The target is the NadR/Ttd14 AAA domain-containing protein from Flavobacteriales.

Target sequence: MNPKKIVIAGGPGTGKTSIINHLKKRGFICYDEISRQVTLQARKDGIEQLFLTDPLLFSKKLLEGRTQQFIDASNESENIIFLDRGLPDVLAYMDFIGDTYPEHFIEACKIHKYDHIFILAPWQEIFTSDSERYENFEEAIEIHHHLLDTYKRFGYELIDVPFGSIENRVDFILDSLNLQ

Starting minibinder sequence: MTLAELRKLFEGYNLKQLESARKFKLIQIILVEESSGHDSPDSAEILKTYRDIYELLKEVKRKKKIEEGQ

Predicted structure:
Amino acid sequence: MNPKKIVIAGGPGTGKTSIINHLKKRGFICYDEISRQVTLQARKDGIEQLFLTDPLLFSKKLLEGRTQQFIDASNESENIIFLDRGLPDVLAYMDFIGDTYPEHFIEACKIHKYDHIFILAPWQEIFTSDSERYENFEEAIEIHHHLLDTYKRFGYELIDVPFGSIENRVDFILDSLNLQ
Amino acid sequence: MTLAELRKLFEGYNLKQLESARKFKLIQIILVEESSGHDSPDSAEILKTYRDIYELLKEVKRKKKIEEGQ
Repeated sequence: MNPKKIVIAGGPGTGKTSIINHLKKRGFICYDEISRQVTLQARKDGIEQLFLTDPLLFSKKLLEGRTQQFIDASNESENIIFLDRGLPDVLAYMDFIGDTYPEHFIEACKIHKYDHIFILAPWQEIFTSDSERYENFEEAIEIHHHLLDTYKRFGYELIDVPFGSIENRVDFILDSLNLQ
Repeated sequence: MTLAELRKLFEGYNLKQLESARKFKLIQIILVEESSGHDSPDSAEILKTYRDIYELLKEVKRKKKIEEGQ
């Protein structure tokens, strides 16, 4: 019997990290976002600078890692596994960047189906305090819309997490799943 | 990587290609920053590269404006 696989999706300025950390505090298994690991391994392998002129190489490594997370989550003994982002995130980022990607990216998203998708929208107060150095709020909204479009493309009905305290947002997620 | 090396790497890129490179680096720093924190060594080189691409892009836009204003 396969565990339910629950994606927490969201761009910058959404509070996603705090929600994931709080789910862990409540005792749930949460698979972490993998971009740091991919980047550090690429540095160790001496290939990180290739990403500058070939962003598809970075995206291929993310696709591989998130595919492995999906497989590993399916083998867990727990009934519920939370994932910090999913396979469709890779395609959404490529769309934001304005680059194309091979058909097997689409096929990976069709084959590996998550059970529920929770989507976090950016909000001004969090964005201003956390992300102001890197992008403006308009780009955070643009990234969010790419996430929405991509998950919908693969047939998901996204569950919008309301703004609020970390505790209330996690309560909403758990209530939606009938886990409390 | 130095700014001079970065200019050479992006030699021949138009504004659209430079903007795509900036957006890629923005995505990369967002993702790594979420995992390791704002000031971590893991993100520092990525952030430097992002800032250098952003400065290069501003420079190219400024030169294009001057040419169009003539």

Every structure below, and every gain, loss or tie, is a computed estimate rather than a measurement.

## Candidate 1: Positions 22 and 29

After the binder edits Arg22 to Tyr and Ile29 to Val, predicted binding is reduced. Arg22 forms a salt bridge with target Glu139, whereas tyrosine offers only a hydrogen bond. Val29 just grazes target Tyr134. Losing the charge pair plausibly explains the decline, though the two edits cannot be separated. The starting design remains the parent.

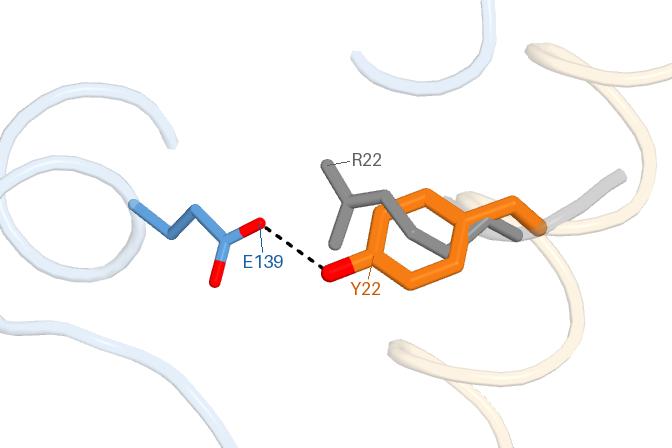
Arg22 to Tyr beside target Glu139, with the old side chain gray, the new one orange and the target blue. Only one of the repeated predictions is pictured each time, with dashes for its possible hydrogen bonds; the text counts only contacts that most of the models share.

## Candidate 2: Positions 10 and 43

The outcome of Phe10 to Tyr and Ser43 to Gly is a predicted gain in binding. Position 10 gives up its contact with target Thr53, and position 43 has no steady partner before or after. The benefit may be indirect: binder Phe24 now reaches target Thr53 and Asp54, and binder Lys25 hydrogen-bonds to the backbone of target Leu52. Both edits are carried forward.

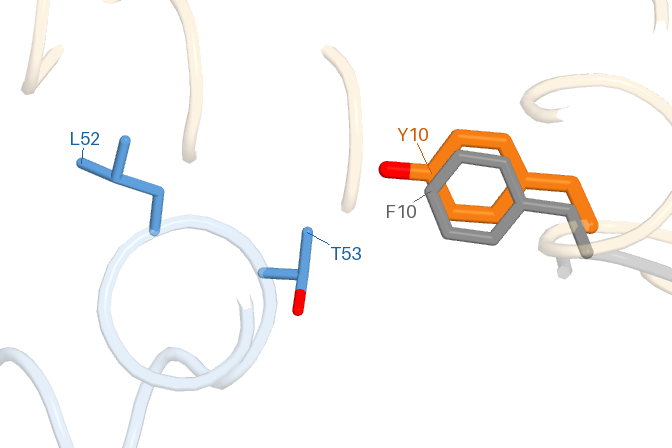
Phe10 to Tyr, with target Leu52 and Thr53.

## Candidate 3: Positions 24 and 31

According to the model, combining Phe24 to Ile with Leu31 to Tyr likely diminishes binding greatly. The Phe24 ring lies against target residues Leu52 through Pro55, Phe58 and Ile97; the smaller isoleucine keeps only Pro55 and Ile97. Tyr31 retains leucine's partners and adds target Leu62. Poorer coverage at position 24 is a likely cause, although tyrosine's bulk may also matter. The parent stays.

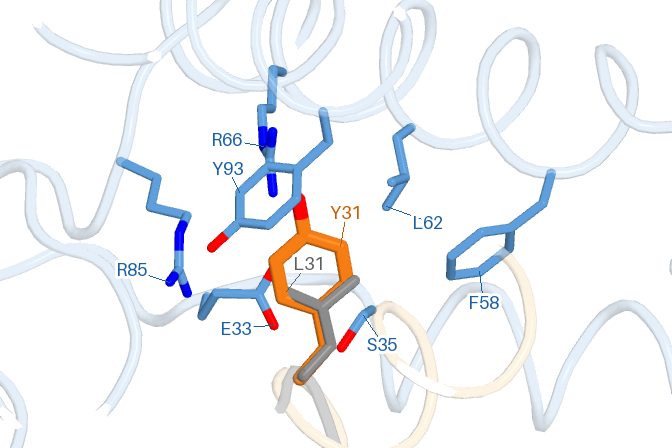
Leu31 to Tyr among target Glu33, Ser35, Phe58, Leu62 and Arg85.

## Candidate 4: Positions 24 and 51

The prediction for Phe24 to Asp and Arg51 to Leu is a large loss in affinity. The binder cannot be placed reliably, so only the parent's contacts offer clues. There, Arg51 has no steady partner, while Phe24 covers a mostly nonpolar patch where burying a carboxylate should be costly. Neither edit is kept.

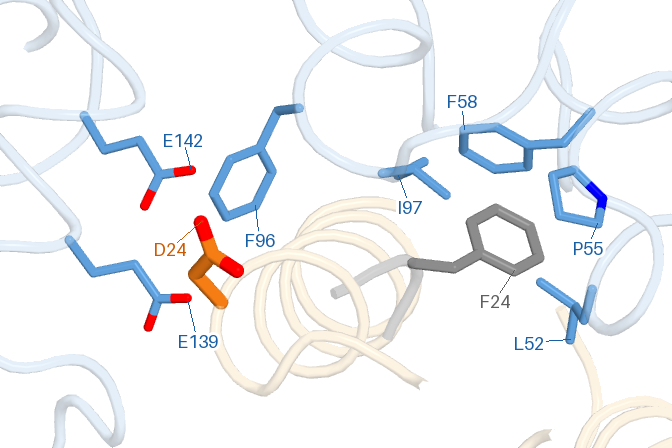
Phe24 to Asp laid onto the parent's pose, near target Leu52, Pro55, Phe58 and Ile97.

## Candidate 5: Positions 24 and 27

After Phe24 to His and Ile27 to Lys, modelled binding is reduced. The binder shifts, and His24 touches only target Pro55 and Ile97, suggesting that a small polar ring substitutes poorly for phenylalanine. Lys27 hydrogen-bonds to target Ser59, but loses target Phe96 and brings a charge into hydrophobic surroundings. Either edit could be responsible, and the parent stands.

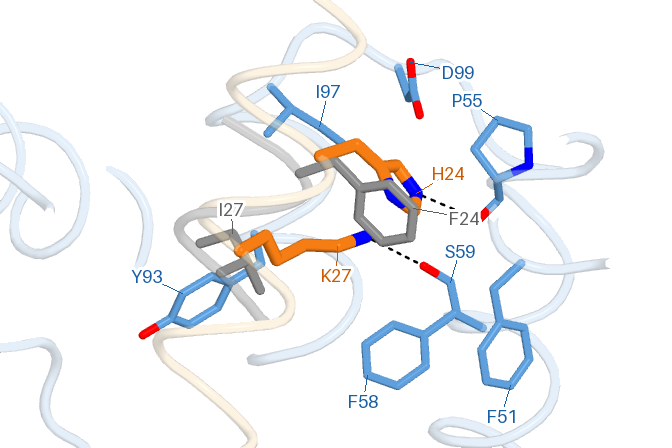
Phe24 to His and Ile27 to Lys, with target Pro55, Phe58, Ser59, Tyr93 and Ile97.

## Candidate 6: Positions 34 and 42

The outcome of Glu34 to Ser and Asp42 to Glu is no real change in predicted binding. Glu34 forms salt bridges with target Lys16 and Arg85 but sits near the target's acidic Glu33 and Asp84. Serine hydrogen-bonds to the same basic pair, so lost attraction and relieved repulsion may cancel. Position 42 switches its salt bridge from target Arg43 to Arg36. The parent is retained.

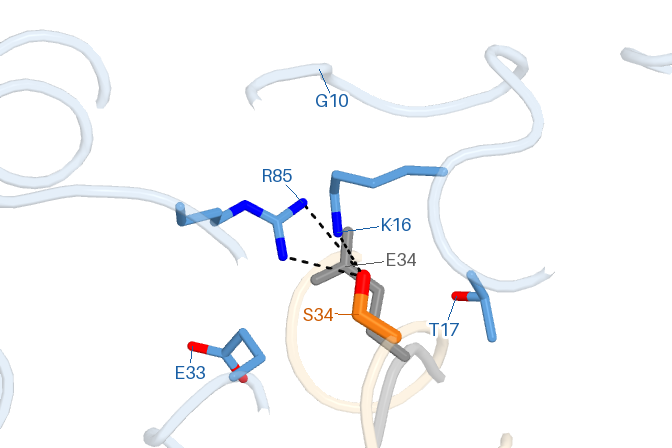
Glu34 to Ser, with target Lys16, Glu33 and Arg85.

## Candidate 7: Positions 31 and 33

In the model, pairing Leu31 to Arg with Glu33 to Asp likely has little effect on binding. Arg31 trades target Phe58 for Tyr93 and approaches the like charges of target Arg66 and Arg85; packing by its long aliphatic stem may compensate. Binder Asp33 preserves the salt bridge to target Arg133. Neither edit is adopted.

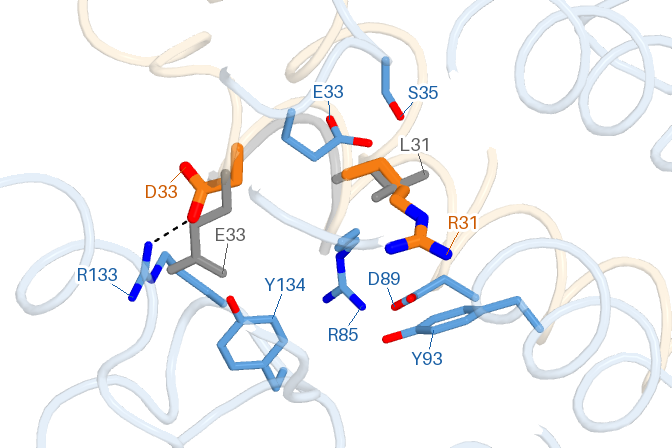
Leu31 to Arg and Glu33 to Asp, with target Glu33, Ser35, Arg85, Tyr93 and Arg133.

## Candidate 8: Positions 27 and 42

For Ile27 to Ala and Asp42 to Glu, the prediction is a gain in affinity. Alanine keeps target Tyr93 and Ile97 but releases Phe96, while position 42 loses its salt bridge and only brushes target Leu40 and Arg43. These local losses do not explain the gain. The binder shifts, however, bringing its Leu31 against target Tyr93 and its Gln28 into a hydrogen bond with the backbone of target Phe51, so the overall fit may improve. This candidate becomes the parent.

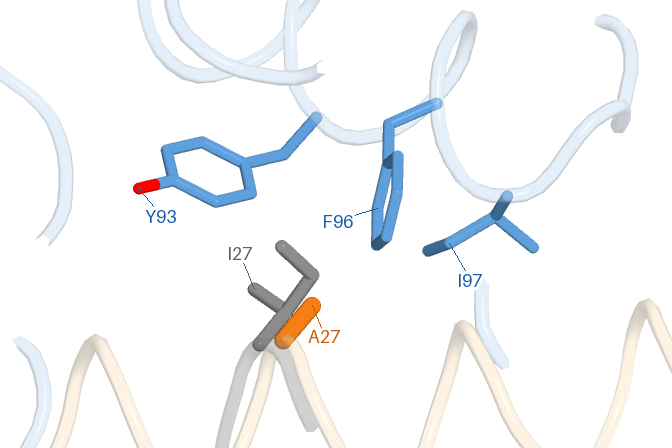
Ile27 to Ala beside target Tyr93, Phe96 and Ile97.

## Candidate 9: Positions 36 and 42

After Ser36 to Pro and Glu42 to Asp, computed binding is improved. In the loop following the binder's second helix, Pro36 loses serine's hydrogen bond to target Asp32 but still rests against it, and its backbone hydrogen-bonds to target Arg36. The restored Asp42 forms a salt bridge with that same arginine and contacts target Leu40. Proline restricts backbone motion, so the pair may hold this region in a favorable shape. Both edits pass into the new parent.

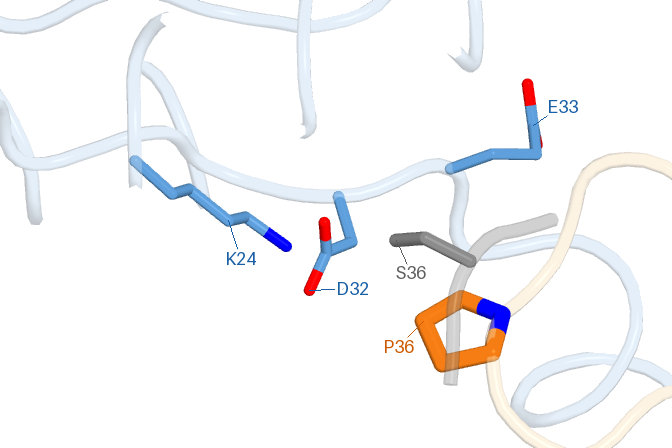
Ser36 to Pro, with target Lys24, Asp32 and Glu33.

## Candidate 10: Positions 23 and 54

The outcome of Lys23 to Trp and Tyr54 to Leu is a large predicted loss of binding, with no dependable model of the complex. In the parent, Lys23 lies along target Phe96 and Ile97 and pairs its charge with target Glu142. Tyr54 touches target Tyr134 and hydrogen-bonds to its backbone. Tryptophan lacks the charge and leucine the hydroxyl, so either could contribute. The parent stays.

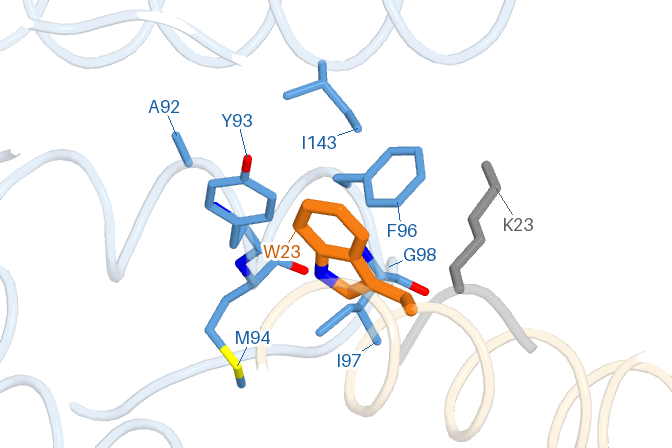
Lys23 to Trp laid onto the parent's pose, near target Tyr93, Phe96, Ile97 and Ile143.

## Candidate 11: Positions 25 and 35

By the model's estimate, Lys25 to Trp with Ser35 to Asn likely diminishes binding. Tryptophan still contacts target Leu52 but loses the hydrogen bond to its backbone. Asn35 replaces serine's bonds to the backbone of target Ser35 and Arg36 with a different network involving target Glu33, Arg36 and Gln37. Binder Phe24 also loses target Phe51, Thr53 and Asp54, suggesting that the helix sits less snugly. Both edits are dropped.

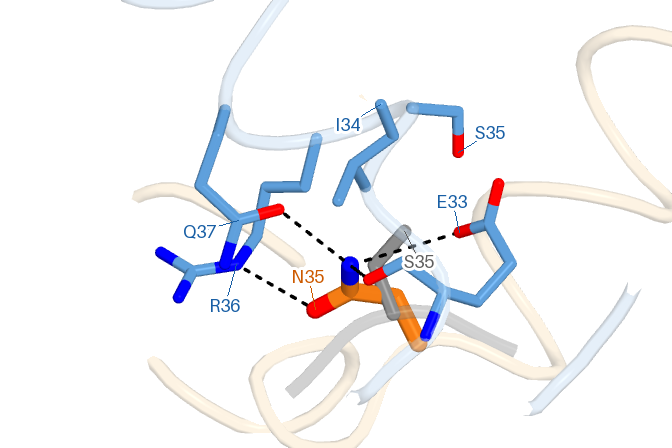
Binder Ser35 to Asn beside the target stretch from Glu33 to Gln37.

## Candidate 12: Positions 27 and 44

For Ala27 to Ile and Ala44 to Lys, no real difference in affinity is expected. Isoleucine adds target Phe96 and Ile97 to the existing Tyr93 contact, while position 44 has no steady partner in either form. The extra packing brings no evident benefit, but the tie also cautions against crediting alanine alone for candidate 8. The parent is unchanged.

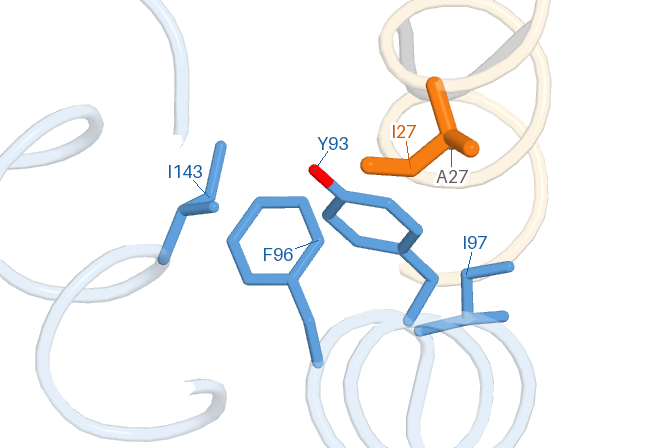
Ala27 to Ile, with target Tyr93, Phe96, Ile97 and Ile143.

## Candidate 13: Positions 28 and 34

After Gln28 to Ile and Glu34 to Tyr, predicted binding is sharply reduced. Ile28 touches target Phe51 and Phe58 but cannot supply glutamine's hydrogen bond to the Phe51 backbone. Tyr34 abandons target Lys16 and Arg85 and merely skims Arg36 and Thr39. The binder shifts, and its Ser35 loses its bonds to the target backbone. Since serine is tolerated at position 34, tyrosine's bulk or the missing hydrogen bonds seem likelier causes than lost charge alone. The parent stands.

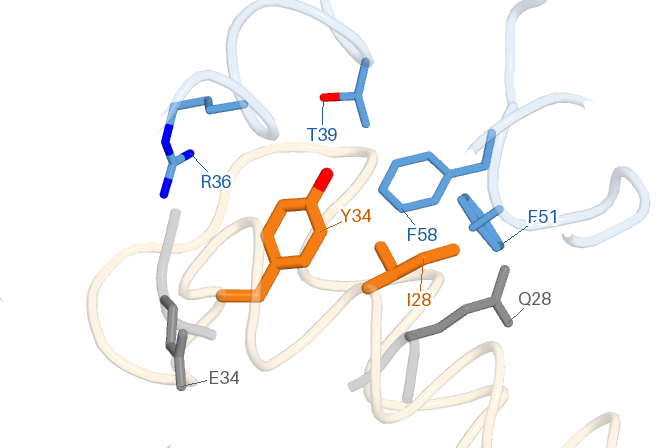
Gln28 to Ile and Glu34 to Tyr, with the parent laid onto the new pose near target Arg36, Thr39, Phe51 and Phe58.

## Candidate 14: Positions 34 and 51

The outcome of Glu34 to Ser and Arg51 to Glu is no real change in modelled binding. Ser34 hydrogen-bonds to target Arg85, again suggesting that a small polar residue can serve here. Position 51 exchanges contact with target Tyr134 for a salt bridge with target Arg133, possibly an even trade. Neither edit is carried forward.

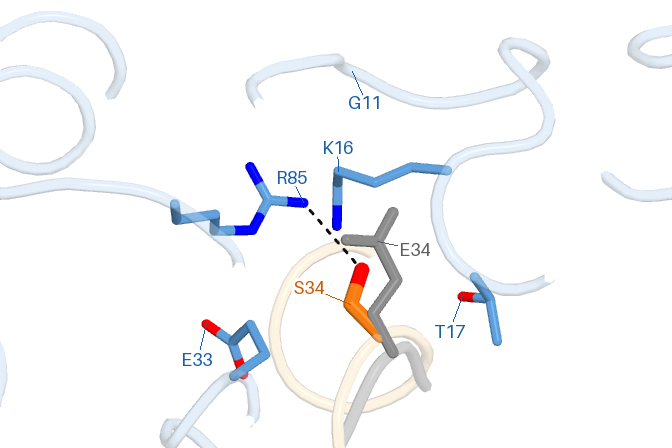
Glu34 to Ser among target Gly11, Lys16, Thr17, Glu33 and Arg85.

## Candidate 15: Positions 23 and 51

According to the model, Lys23 to Met with Arg51 to Phe likely diminishes binding greatly, and no reliable pose emerges. Methionine resembles lysine's nonpolar stem but cannot form its salt bridge with target Glu142. Phenylalanine replaces an arginine that rests against target Tyr134. Position 51 tolerates glutamate, which casts suspicion on losing Lys23 without clearing the phenylalanine. The parent is retained.

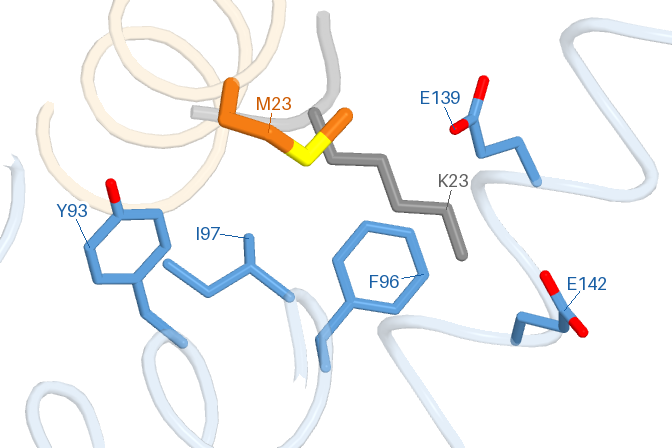
Lys23 to Met, with target Tyr93, Phe96, Ile97, Glu139 and Glu142.

## What the target favors

The best design overall is candidate 9, predicted to bind far better than the start. It carries Phe10 to Tyr, Ile27 to Ala, Ser36 to Pro and Ser43 to Gly.

Final sequence: MTLAELRKLYEGYNLKQLESARKFKLAQIILVEESPGHDSPDGAEILKTYRDIYELLKEVKRKKKIEEGQ

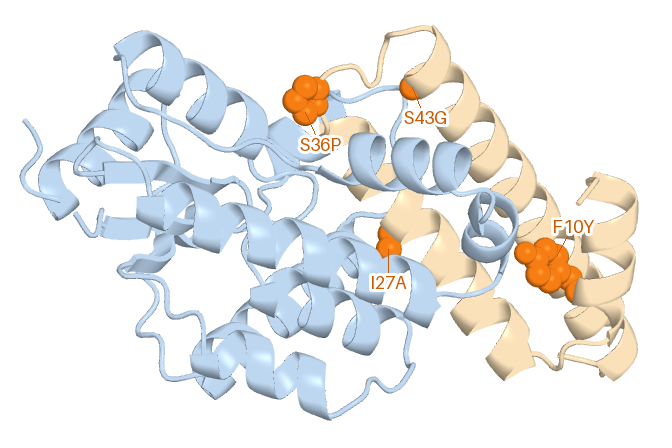
The final complex, with the target pale blue, the binder pale orange and side chains that differ from the start as orange spheres.

Because the edits come in pairs, each positional preference is an inference. The predictions favor an interface built on the binder's second helix, with a broad nonpolar ring at position 24 covering target Phe51, Pro55, Phe58 and Ile97. Lysine suits position 23, where it both lies against target Phe96 and pairs with Glu142. Hydrogen-bonding side chains at binder positions 25, 28 and 35 engage the target backbone, and a positive charge at 22 complements target Glu139. Beyond this helix, binder Pro36 and Asp42 are favored together around target Arg36, and binder Tyr54 holds target Tyr134.

The binder has more latitude at position 27 (alanine or isoleucine), 31 (leucine or arginine) and 34 (glutamate or serine). The predictions argue against smaller or polar residues at 24, uncharged replacements at 23, and hydrophobic or bulky aromatic side chains in place of the polar ones at 25, 28 and 34.